# Mutating an antibody Fv against a cysteine-rich VLP protein

The starting design was an antibody Fv docked against the cysteine-rich VLP protein of Lachnobacterium bovis, possibly a single domain of it.

Target sequence: METKEETRYCRQCLLMDQAREGREKLDKYLSIIKKQDKTDEREYLRRLDLCRKCEKLVDATCSSCGCYVEFRAAVKHGKCPNNIW

Starting Fv: VH: DVQLVESGGGLVQPGGSRKLSCAASGFTFSNYAMHWVRQAPEKGLEWVAYILQLLSATYYADTVKGRFTISRDNPKNTLFLQMTSLRSEDTAMYYCARELGWNSRGGYALDVWGAGTTVTVSS VL: DIQLTQSPASLAVSLGQRVTISCRASESLLYNGVNYLQWYQQKPGQPPKLLIYAASKLASGVPARFSGSGSGTDFSLNIHPVEEDDIAMYFCQQSHEYPLTFGGGTKLEIK

All structures and binding changes here were computed, and none was checked experimentally. Numbering runs sequentially along each chain rather than by an antibody scheme. Binder residues carry a VH or VL label; unlabelled residues belong to the target.

In CDR-H2, VH L54 and VH L55 lay against a helical surface that included L26, L30 and Y44. In CDR-H3, VH W102 rested among R52, L57, A60, V69 and E70 and made backbone hydrogen bonds with D59 and A60. VH E99 formed a salt bridge with R52, while VL Y31 and VL Y36 packed against K53.

Each mutant was made from, and compared with, the best design so far, called the parent.

## VH Y108L

With VH Y108L, predicted binding stayed about level. The tyrosine in CDR-H3 had packed against R52, and leucine touched both R52 and K53. These basic residues have long aliphatic stems, which either side chain could plausibly cover. The parent was kept.

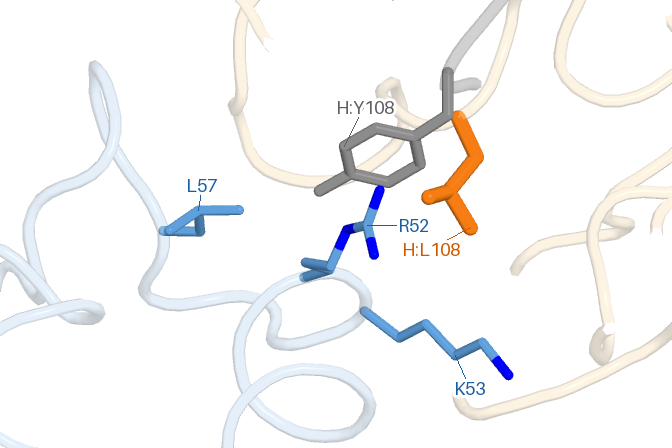
VH Y108L beside R52, K53 and L57, with the old side chain gray, the new one orange and target residues blue. Throughout, dashed lines are the polar contacts of just the one model drawn; only those that persist from model to model count as bonds in the text.

## VH S104D and VH Y108D

With VH S104D and VH Y108D, the mutant likely ranked below the parent as a binder. VH S104 had packed against E55 and hydrogen-bonded to L57 backbone to backbone, whereas aspartate only grazed L57. VH D108 hardly reached R52 or K53, despite its complementary charge. Lost packing probably outweighed new hydrogen bonds elsewhere, though neither mutation could be blamed individually.

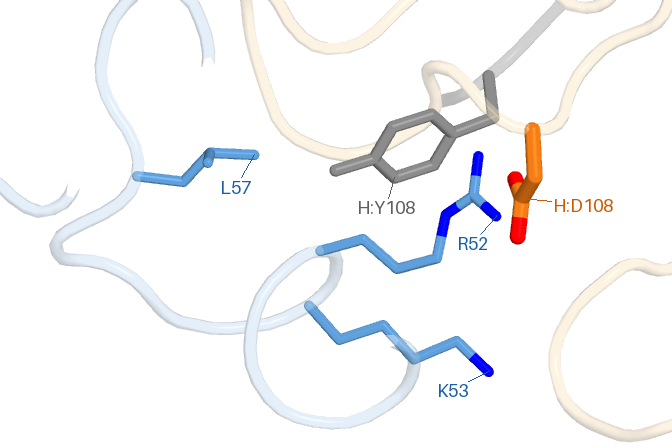
VH Y108D near R52, K53 and L57.

## VL Y36I

VL Y36I was tried next, and binding fell sharply, per the model. The CDR-L1 tyrosine had packed against K53, and the mutant could not be placed reliably on the target. A flat ring may support the lysine in a way that a shorter, branched side chain cannot.

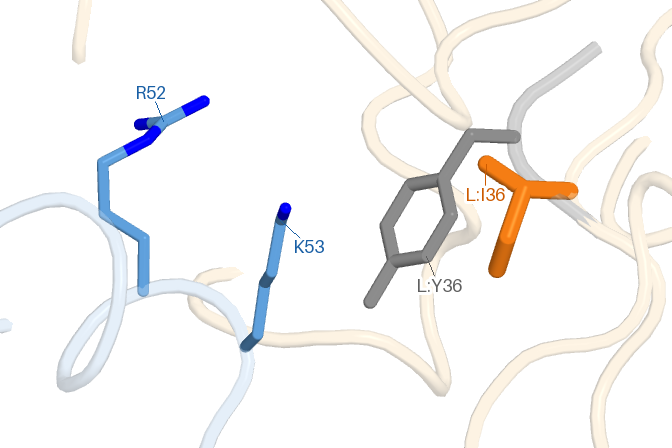
VL Y36I with R52 and K53.

## VH L52H

Given VH L52H, computed binding dropped. The CDR-H2 leucine had only brushed L48 and E70; histidine packed against both and hydrogen-bonded to E70. However, VH L55 lost L30, VH A57 lost Y44, and VH W102 lost its backbone bond to D59. The polar ring seemed to win its contacts at the expense of its neighbours' fit.

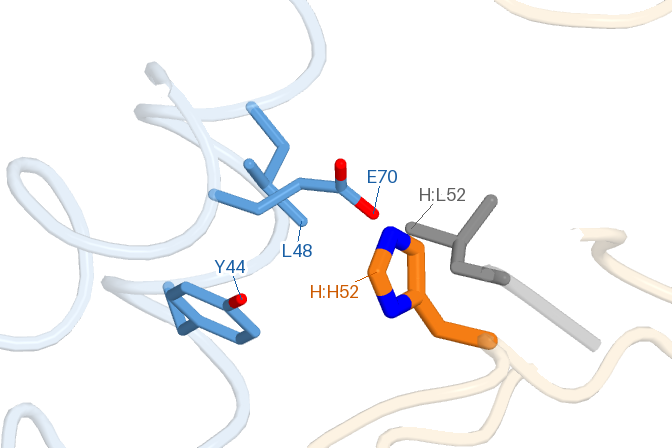
VH L52H among Y44, L48 and E70.

## VH S56G and VH N103T

The mutant carrying VH S56G and VH N103T was predicted to outrank the parent. VH S56 had scarcely touched E70, and glycine made no stable contact. VH N103 had hydrogen-bonded to the D59 backbone, while threonine only skimmed R52 and L57.

The new contacts appeared at VH A57, which now also packed against E41 and L45. A flexible glycine next door may have let CDR-H2 settle closer, but the mutations were not separated. Both were carried forward.

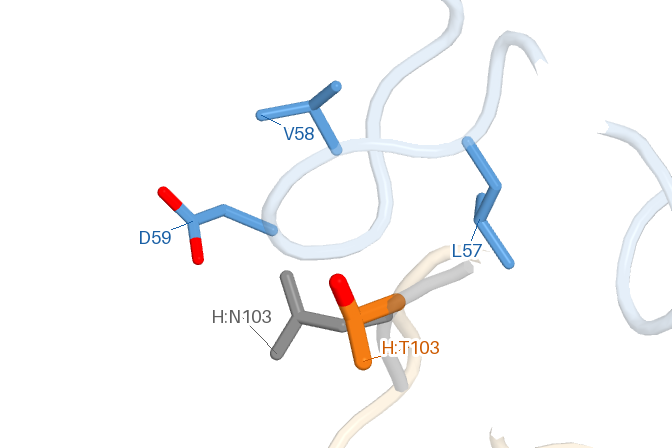
VH N103T near L57, V58 and D59.

## VH L52S, VH E99W and VL N32D

When VH L52S, VH E99W and VL N32D were combined, modelled binding fell steeply. No dependable pose emerged. In the parent, VH L52 packed against L45, VH E99 paired with R52, and VL N32 had no lasting contact. Removing both a hydrophobic contact and a salt bridge was a plausible cause, with the share of each mutation unknown.

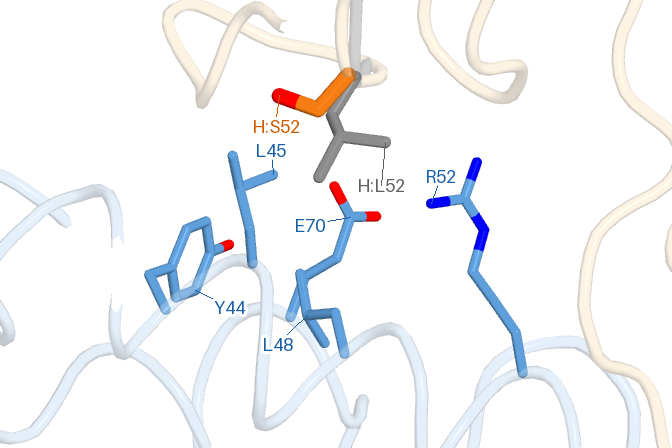
VH L52S, laid onto the parent's pose, with Y44, L45, L48, R52 and E70.

## VH N31Q and VL S95Q

With VH N31Q and VL S95Q, predicted binding weakened. In CDR-H1, the asparagine's faint contact with R20 disappeared. In CDR-L3, the serine had grazed K53 and glutamine grazed R52 instead. Such marginal contacts did not explain the decline.

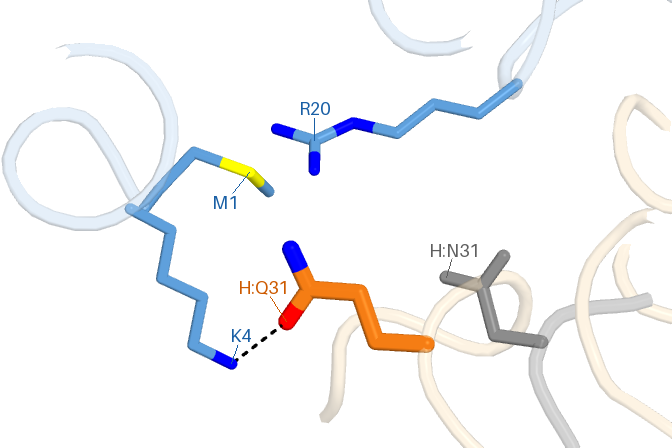
VH N31Q with M1, K4 and R20.

## VL Y98R

With VL Y98R, the mutant likely ranked alongside the parent. The CDR-L3 tyrosine only lightly touched D49 and R52 in this parent, and arginine formed a salt bridge with D49. Exposed ion pairs often gain little because both partners must shed water, which may have applied here. The parent was retained.

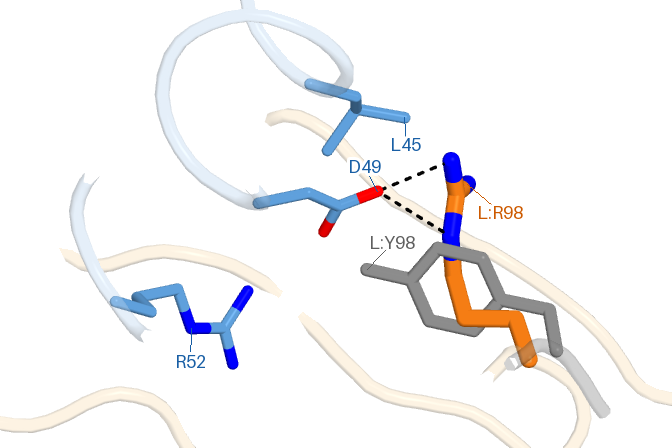
VL Y98R near L45, D49 and R52.

## VH L54N, VH W102E and VH T103L

VH L54N, VH W102E and VH T103L went in together, and binding dropped heavily, per the model. Glutamate left the tryptophan's site for a salt bridge with R23. VH L103 moved in against R52, A60 and E70 and took over the backbone bond to A60. VH N54 touched L30 but lost the leucine's contacts with L26 and E70. The rearrangement suggested that this largely nonpolar site was a poor home for a carboxylate, although the mutations were confounded.

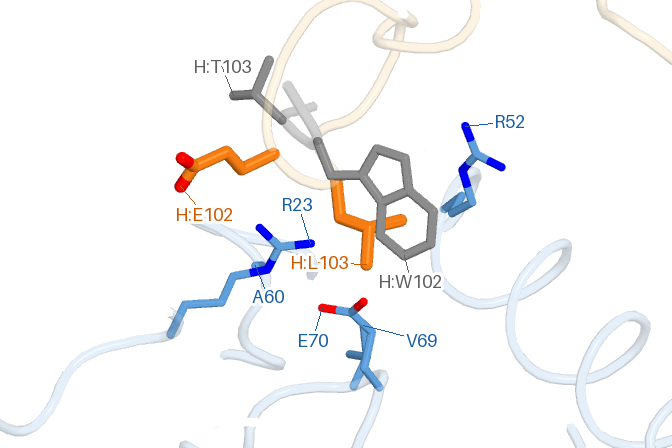
VH W102E and VH T103L with R23, R52, A60, V69 and E70, the parent laid onto the new pose.

## VH L55I, VH E99D and VH W102L

Given VH L55I, VH E99D and VH W102L, computed binding was far weaker. Isoleucine kept L30 and Y44 and added contact with E70. Aspartate, a methylene shorter than glutamate, lost the R52 salt bridge. VH L102 stayed in the tryptophan's site but lost L48 and the backbone bond to D59. Shorter reach in CDR-H3 was a reasonable, unproven explanation.

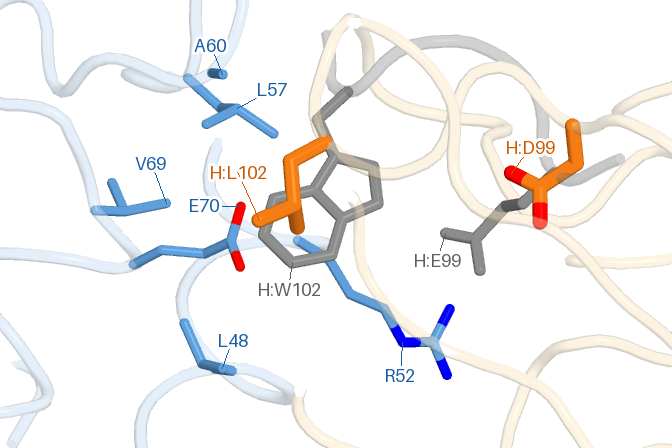
VH W102L and VH E99D with L48, R52, L57, A60, V69 and E70.

## VH Y108G

With VH Y108G, the mutant was predicted to rank well below the parent. Here the tyrosine had packed against R52 and hydrogen-bonded to D49 and R52. Glycine held no contact, and CDR-H2 lost some packing against E41, Y44 and L45. Since leucine had been tolerated earlier, bulk probably mattered more than the hydroxyl. Glycine may also have loosened the loop.

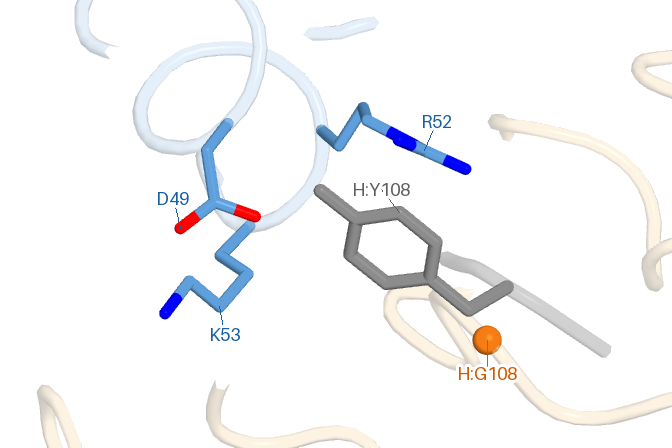
VH Y108G beside D49, R52 and K53.

## VH T58S

VH T58S was tried, and binding rose, per the model. Both residues hydrogen-bonded to E41 through the backbone, and the only new contact was VH L52 packing against L48. Removing the threonine's methyl group may have let CDR-H2 sit more snugly. This mutant became the parent.

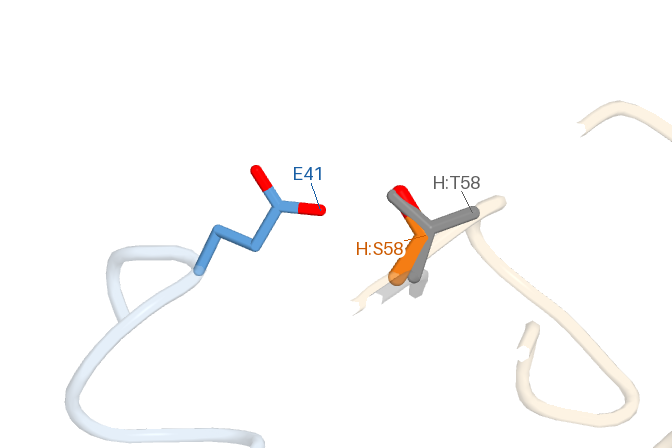
VH T58S next to E41.

## VH E99D and VH W102F

With VH E99D and VH W102F, predicted binding dropped steeply. Aspartate kept the R52 salt bridge this time, and phenylalanine touched the same residues as tryptophan. The backbone bond to D59 was lost, however, as was packing of VH Y50 against L45 and VH L52 against L48. These changes only partly explained so large a fall; either shortened side chain could have altered the fit.

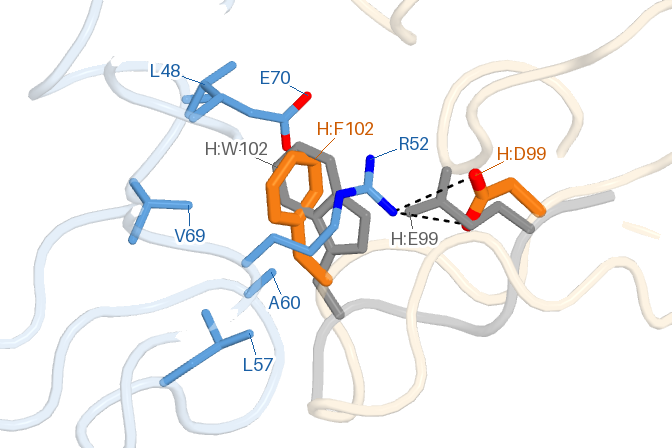
VH W102F and VH E99D with L48, R52, L57, A60, V69 and E70.

## VH Y50F, VH Q53N and VH L54G

The combination of VH Y50F, VH Q53N and VH L54G likely ranked far below the parent as a binder. Packing at VH 50 against L45 and at VH 53 against E70 faded to light touches. Glycine made a backbone bond to E70 but gave up the leucine's hold on L26 and L30. VH L52 and VH W102 also lost contacts. Together, the trimmed side chains apparently covered too little of the helical surface.

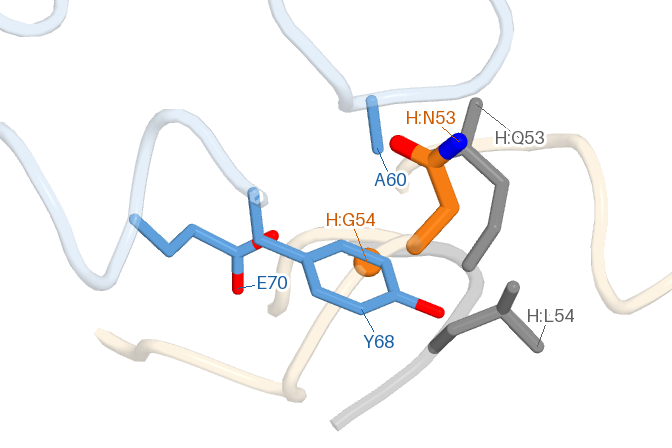
VH L54G and VH Q53N with A60, Y68 and E70, the parent laid onto the new pose.

## VH A33Q

On trying VH A33Q, modelled binding fell sharply. The CDR-H1 alanine had just reached R52, and glutamine hydrogen-bonded to it. Meanwhile VH Y50 lost L45, and VH L52 lost Y44 and L45. The longer side chain probably pushed the partners out of register, costing more than its hydrogen bond returned.

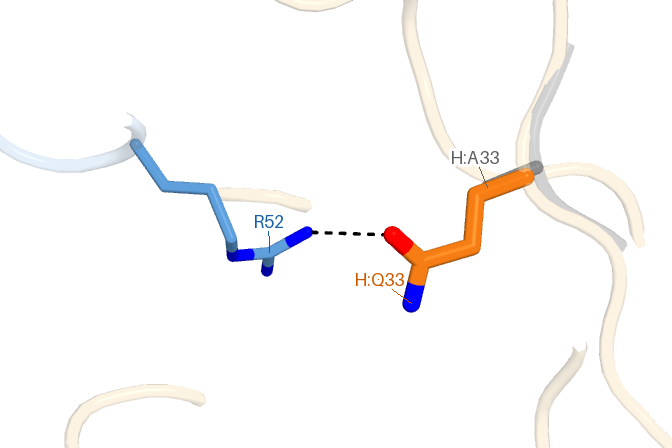
VH A33Q beside R52, the parent laid onto the new pose.

## VH D111V, VL E97R and VL Y98R

Given VH D111V, VL E97R and VL Y98R, computed binding rose. VH 111 had no stable target contact before or after, and VL 97 only brushed K53 either way. VL R98 again paired with D49. The backbone bond to D59 passed from VH W102 to VH T103, and VH Y108 gained packing against K53 while losing its hydrogen bond to R52.

VL Y98R alone had been neutral in an earlier parent, so the salt bridge could not simply take the credit. Overall charge or loop shape may have contributed. All three mutations were kept.

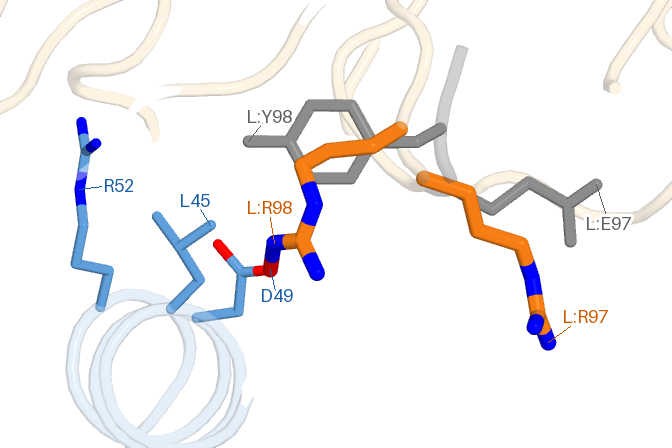
VL Y98R and VL E97R near L45, D49 and R52.

## VH Y59I

With VH Y59I, the mutant was expected to bind less well than the parent. Both side chains packed against L45 from CDR-H2, so the contacts offered no clear explanation. The broader ring may simply have fitted better. The mutation was discarded.

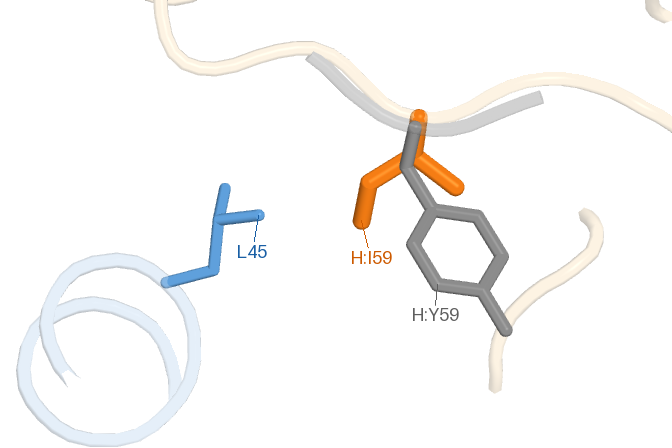
VH Y59I against L45.

## The resulting design

The best design carried VH S56G, VH T58S, VH N103T, VH D111V, VL E97R and VL Y98R. It was predicted to bind far better than the starting Fv, with a confidently modelled interface.

Final Fv: VH: DVQLVESGGGLVQPGGSRKLSCAASGFTFSNYAMHWVRQAPEKGLEWVAYILQLLGASYYADTVKGRFTISRDNPKNTLFLQMTSLRSEDTAMYYCARELGWTSRGGYALVVWGAGTTVTVSS VL: DIQLTQSPASLAVSLGQRVTISCRASESLLYNGVNYLQWYQQKPGQPPKLLIYAASKLASGVPARFSGSGSGTDFSLNIHPVEEDDIAMYFCQQSHRRPLTFGGGTKLEIK

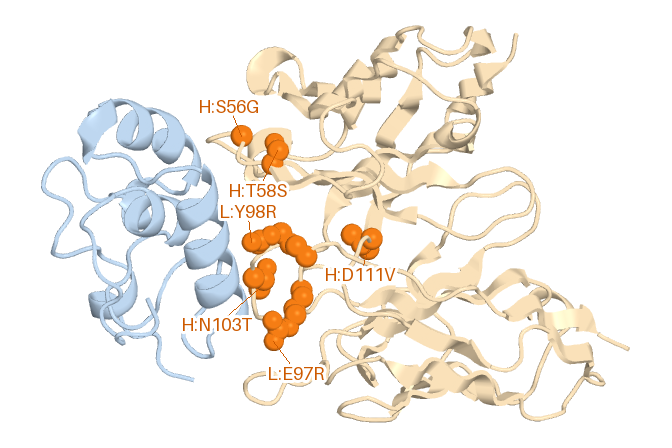
The final complex, with the target pale blue, the binder pale orange and side chains that differ from the start as orange spheres.

## What this target wants from a binder

The predictions favored nonpolar coverage of L26, L30, Y44 and L45, supplied by leucines at VH 52, 54 and 55 and tyrosines at VH 50 and 59. Small residues suited the adjoining turn, with glycine at VH 56 and serine at VH 58.

Around R52, they favored tryptophan at VH 102, glutamate at VH 99 and a bulky residue such as tyrosine or leucine at VH 108. Every mutant replacing VH E99 or VH W102 fared much worse in the model, though neither was changed alone. K53 was best met by tyrosine at VL 36, and arginine at VL 98 could pair with D49 without a clear benefit on its own.

The predictions argued against stripping these large side chains, or adding polar bulk at VH 33 or VH 52 for the sake of a hydrogen bond. The favored mutants kept the main packing side chains and adjusted the residues around them.